# Nanobody variants against a Corynebacterium HTH cro/C1-type domain-containing protein

The surface covered by the starting nanobody combined a partly hydrophobic patch of helices with the exposed edge of a neighbouring strand. It belonged to an HTH cro/C1-type domain-containing protein from Corynebacterium. The binder's CDR1 and CDR2 loops lay against the helices, while CDR3 ran alongside the strand.

Target sequence: MAATPRRKTGKPAGDNPELLRLGEHLAERRRELGRLQKETADAAGVSRSTLHAIEHGSSGVRWEKVTAVCGELGLRLLFVEDDREPAAKDAVH

Starting nanobody: ELQLVESGGGLVQAGGSLTVSCAASGFTGIVLFMGWSRQAPGKERELVAAIYIGGDTDYADTVKGRFTISRDNAKNTLYLQMNSLKPEDTAMYYCAKGDLYSDSIKIYWGQGTQVTVSG

The two are predicted to dock like this:
Amino acid sequence: MAATPRRKTGKPAGDNPELLRLGEHLAERRRELGRLQKETADAAGVSRSTLHAIEHGSSGVRWEKVTAVCGELGLRLLFVEDDREPAAKDAVH
Amino acid sequence: ELQLVESGGGLVQAGGSLTVSCAASGFTGIVLFMGWSRQAPGKERELVAAIYIGGDTDYADTVKGRFTISRDNAKNTLYLQMNSLKPEDTAMYYCAKGDLYSDSIKIYWGQGTQVTVSG
Repeated sequence: MAATPRRKTGKPAGDNPELLRLGEHLAERRRELGRLQKETADAAGVSRSTLHAIEHGSSGVRWEKVTAVCGELGLRLLFVEDDREPAAKDAVH
Repeated sequence: ELQLVESGGGLVQAGGSLTVSCAASGFTGIVLFMGWSRQAPGKERELVAAIYIGGDTDYADTVKGRFTISRDNAKNTLYLQMNSLKPEDTAMYYCAKGDLYSDSIKIYWGQGTQVTVSG
């Protein structure tokens, strides 16, 4: 088991580029809203350490925690082309 | 232009295997999840499998142990490996993708690829 090199003070501890992008985006949105980590974590129903892990791109954070934070930060779901006809593509000739 | 393009569908004998793919292009958001749904004629669309940011997966009970979802992040391509295929797996298979943007999560769907299992 490898020790986590930097959790609080430096670069994100994770090594997944997508998780790093997500964490940075959520942290930036949180700051744009004028919210502290503790405040946001409490309102989202996650621990402060969970929010910290998300914002730093750490692996192993469960999807439901991510969605709770997204909801607290006011991110809306938009369905693009959600109205699909079941047989419409069958008629292409 | 934003595209989700499924491919790899076809006709396969019962007990056989098939891989369907979904290539994503033009997307600039952060990928939160990708997944597969399917719809047979006269039936409701059902979730088949999903893979989430960070690698967690979910499967429908009817495919668990037979199907494997995976994603190649470098190529923005989603795969569904389907083994031990049954006639009941016959359906149009649709790729889905949920992406995070500044203030919203946008959900996109592909046009589908047909899988037909005979025998």

All structures were computed, and each statement about binding is a prediction drawn from a modelled interface rather than a measurement. Residues are numbered sequentially along each chain, not by an antibody scheme. Each variant was made from and compared with the current lead, initially the starting design.

1. Y108H, in CDR3, was predicted to impair binding. Tyr108 had rested against target Val80, and with histidine the nanobody could not be placed reliably. The smaller, more polar ring probably made a poorer partner for valine. Tyrosine stayed.

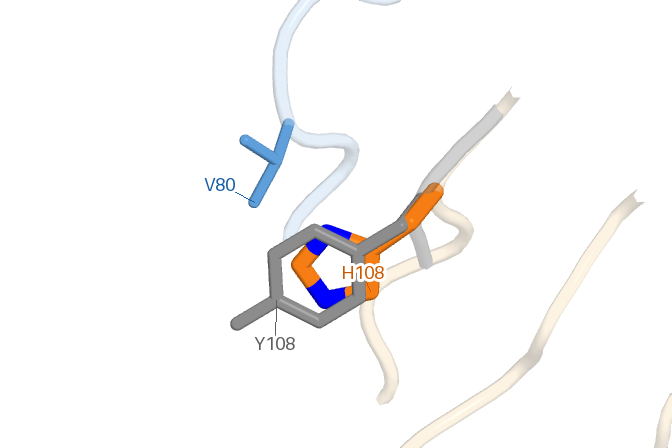
Y108H overlaid on the earlier pose beside target Val80, with the old side chain gray, the new one orange and the target blue. Throughout, dashed lines are the polar contacts of just the one model drawn; the discussion ignores those that don't recur across predictions.

2. The CDR3 mutation D103P was predicted to be harmful and was dropped. The backbone of Asp103 had hydrogen-bonded to that of target Arg76, whereas the variant's position was uncertain. Proline lacks an amide hydrogen and restricts backbone shape, either of which could have disturbed pairing with the target strand.

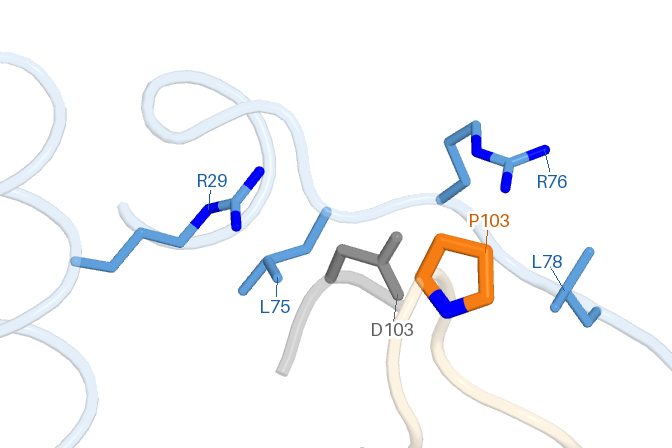
D103P laid onto the earlier pose, with target Arg29, Leu75, Arg76 and Leu78.

3. S104F, also in CDR3, was predicted to be harmless but no improvement. Phenylalanine leaned on target Leu78 as serine had. The binder shifted, and its Gly29 backbone gained a hydrogen bond to target Arg21, apparently without net benefit. The current lead kept serine.

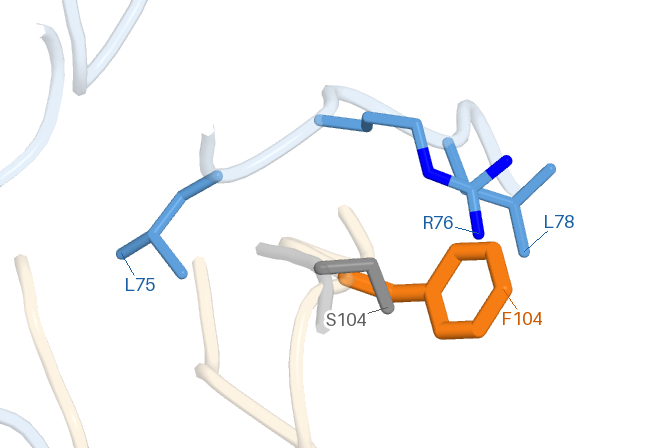
S104F with target Leu75, Arg76 and Leu78.

4. With V31I in CDR1, the nanobody was predicted to bind more weakly, so valine remained. Val31 had only grazed target Glu18, and the variant gave no dependable model of the complex. So faint a contact did not explain the loss.

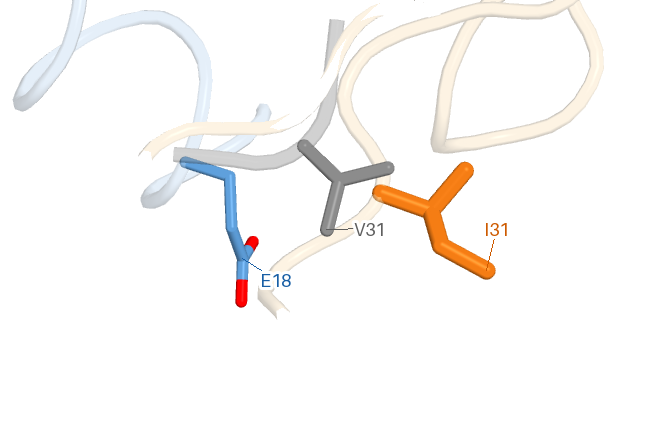
V31I with target Glu18.

5. Y108D, in CDR3, was predicted to be harmful and was set aside. No trustworthy arrangement replaced the one in which tyrosine covered target Val80. Together with the histidine variant, this suggested that the site preferred a large ring with ample nonpolar surface to a smaller polar or charged group.

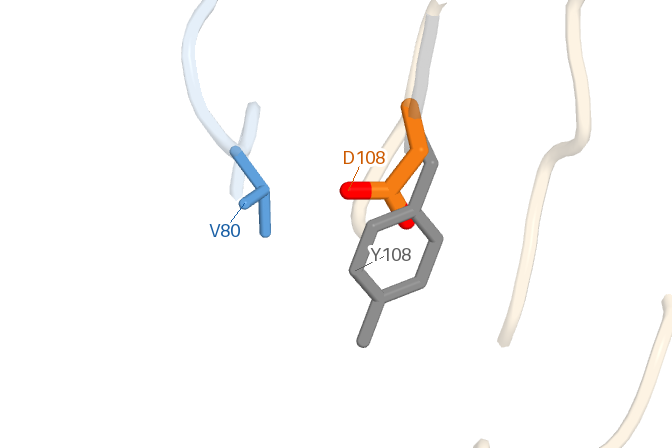
Y108D laid onto the earlier pose, with target Val80.

6. The CDR1 variant T28K was predicted to bind more weakly and was not kept. Thr28 had hydrogen-bonded through its backbone to target Arg21, but the lysine's contacts could not be established. Bringing a positive charge toward that arginine may have been unfavorable.

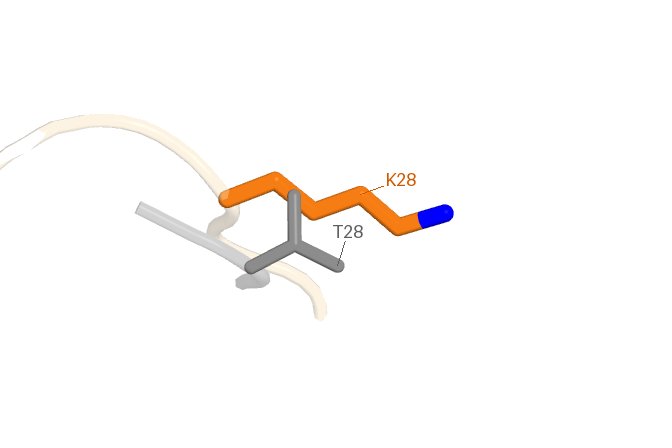
T28K laid onto the earlier pose, with no target residue near enough to draw.

7. D58K, in CDR2, was predicted to improve binding, and this variant became the current lead. Neither aspartate nor lysine held a consistent contact with the target in this comparison, so the contacts left the benefit of the charge reversal unexplained.

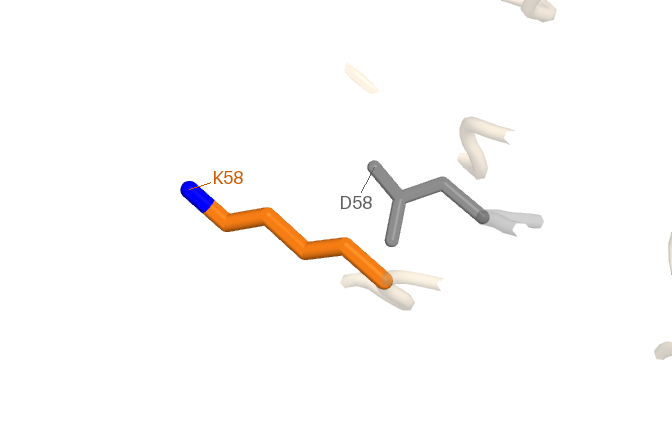
D58K, with no target residue near enough to draw.

8. D103G, in CDR3, was predicted to impair binding severely and was discarded. Asp103 had paired backbone to backbone with target Arg76, while the glycine variant had no well-defined placement. Glycine can form the same bonds, but its flexibility may have loosened this stretch. As with proline, altered backbone behaviour was a plausible cause.

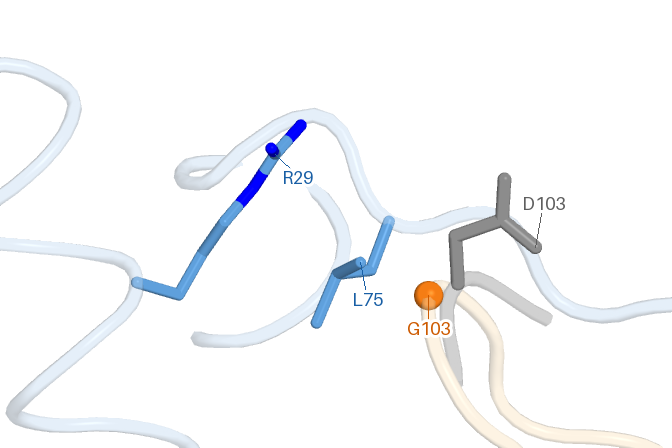
D103G with target Arg29 and Leu75.

9. A variant carrying L32F in CDR1 was predicted to bind far more weakly. Leu32 had nestled against target Leu22 and Trp63, and the complex became uncertain with phenylalanine. Both side chains are hydrophobic, so the likelier problem was fitting a larger, rigid ring into that space. Leucine was retained.

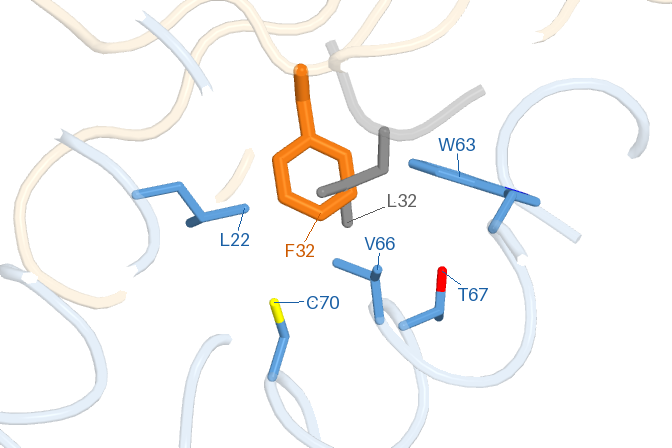
L32F with target Leu22, Trp63, Val66, Thr67 and Cys70.

10. In CDR2, I53N was predicted to be very harmful and went no further. Ile53 had sat against target Glu18, Leu19, Leu22 and Trp63; the asparagine variant could not be positioned with confidence. A polar amide was probably ill suited to burial on this largely nonpolar patch.

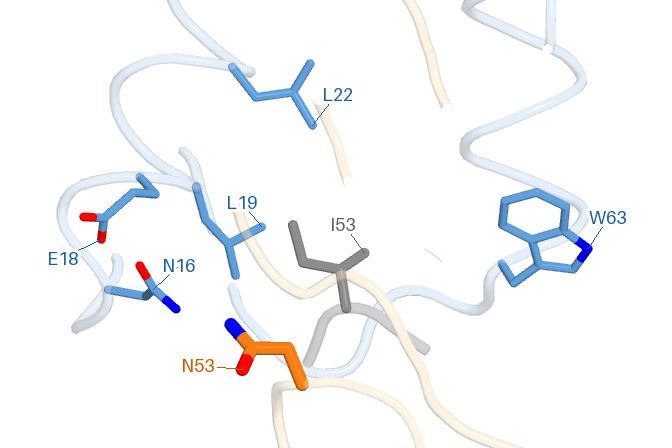
I53N with target Asn16, Glu18, Leu19, Leu22 and Trp63.

11. The CDR2 mutation D56E was predicted to be helpful. Asp56 had merely brushed target Val61, Arg62 and Trp63, whereas glutamate hydrogen-bonded to the backbone of Trp63. Its extra methylene presumably brought the same charged group within reach. D56E joined D58K in the current lead.

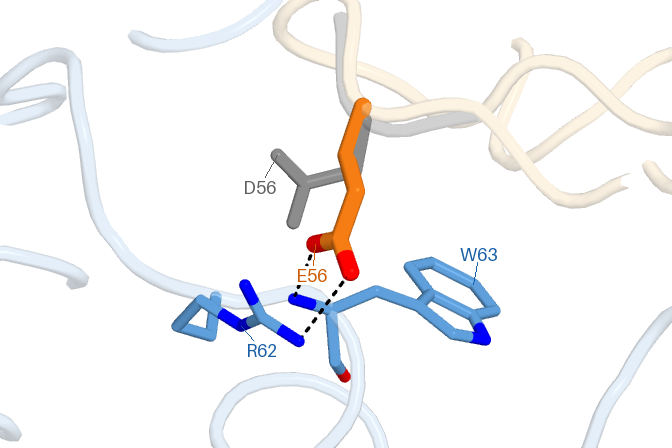
D56E with target Arg62 and Trp63, the old binder laid onto the new pose.

12. Y52V, in CDR2, was predicted to impair binding greatly, and tyrosine stayed. Valine still touched target Trp63, but probably covered it less fully than the aromatic ring had. The backbone hydrogen bond from binder Thr28 to target Arg21 also disappeared, suggesting that the effect reached CDR1.

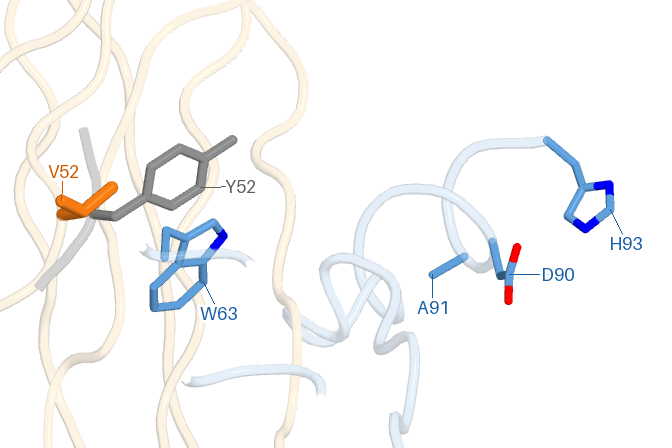
Y52V with target Trp63, Asp90, Ala91 and His93.

13. D103P, now made in the CDR3 of a lead carrying D56E and D58K, was predicted to be very harmful and was again dropped. Here Asp103 had only skimmed target Arg29, Gly74 and Leu75, yet proline still left the binding mode unresolved. This hinted that loop shape mattered beyond any particular contact.

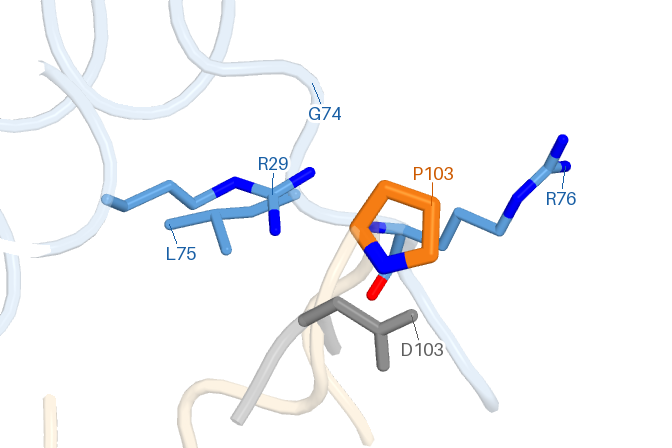
D103P laid onto the earlier pose, with target Arg29, Gly74, Leu75 and Arg76.

14. With G29Y in CDR1, the nanobody was predicted to bind much more weakly. Gly29 had made only glancing contact with target Arg21, and no reliable complex emerged with tyrosine. The loop may have needed glycine's small size or conformational freedom, although the contacts did not establish this. Glycine remained.

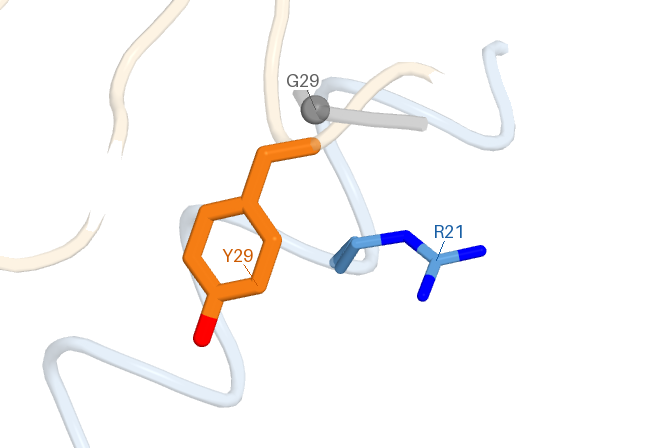
G29Y with target Arg21.

15. The CDR3 variant S104I was predicted to bind more tightly and became the current lead. Ser104 had lightly touched target Leu75, Arg76 and Leu78. Isoleucine settled against Leu78, and binder Asp103 gained a salt bridge to target Arg76. Since phenylalanine had been neutral in an earlier background, isoleucine's branched, strand-favoring shape may have counted for more than hydrophobicity alone.

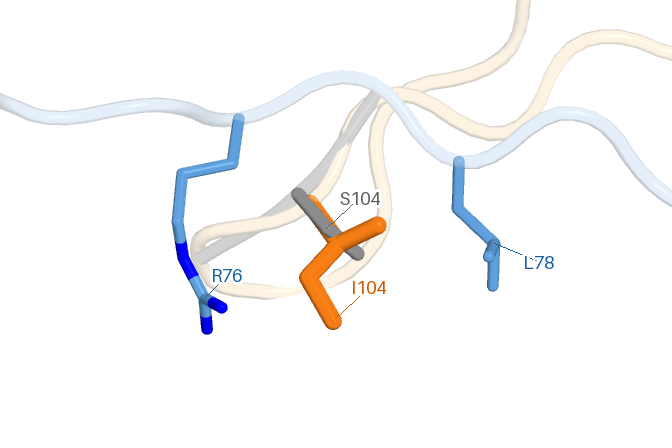
S104I with target Arg76 and Leu78.

16. S102L, in CDR3, was predicted to impair binding sharply and was not adopted. The Ser102 backbone had hydrogen-bonded to target His25, while the leucine variant's placement was doubtful. A bulky side chain may have crowded the loop out of position.

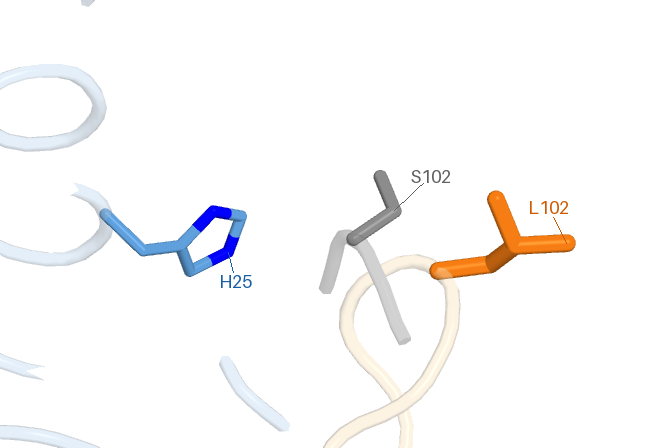
S102L with target His25.

The best design overall was variant 15, which carried D56E, D58K and S104I. It was predicted to bind far more tightly than the start, and its interface was modelled with confidence.

Final nanobody: ELQLVESGGGLVQAGGSLTVSCAASGFTGIVLFMGWSRQAPGKERELVAAIYIGGETKYADTVKGRFTISRDNAKNTLYLQMNSLKPEDTAMYYCAKGDLYSDIIKIYWGQGTQVTVSG

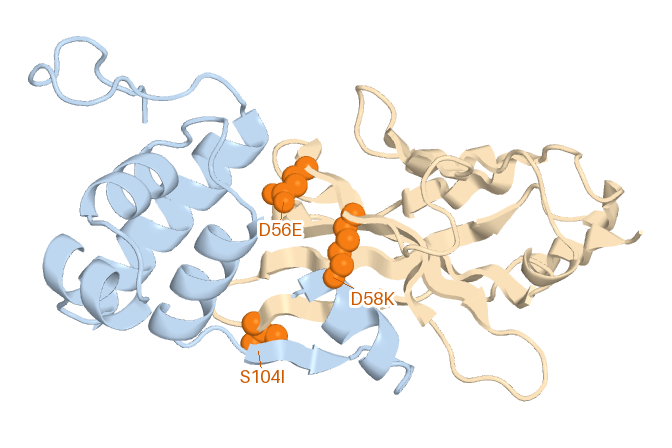
The whole final complex, with the target pale blue, the binder pale orange and the side chains changed by D56E, D58K and S104I as orange spheres.

On the target's helical patch around Leu22 and Trp63, the predictions favored closely fitting nonpolar side chains: leucine at binder position 32, isoleucine at 53 and an aromatic tyrosine at 52. Binder Ile30 and Phe33 also lay there but were not varied. Nearby, long charged side chains were preferred. In the final model, binder Glu56 reached the target's Trp63 backbone and formed a salt bridge with its Arg62, while binder Lys58 hydrogen-bonded to the backbone of target Asp90.

Along the target strand, the favored design paired the backbones of binder Asp103, Ile105 and Ile107 with target Arg76, Leu78 and Val80. It also placed a branched hydrophobic residue at 104 against Leu78 and tyrosine at 108 against Val80. The predictions argued against proline or glycine at binder position 103, added bulk at 29, 31, 32 or 102, lysine at 28, a small side chain at 52, and more polar replacements at 53 or 108.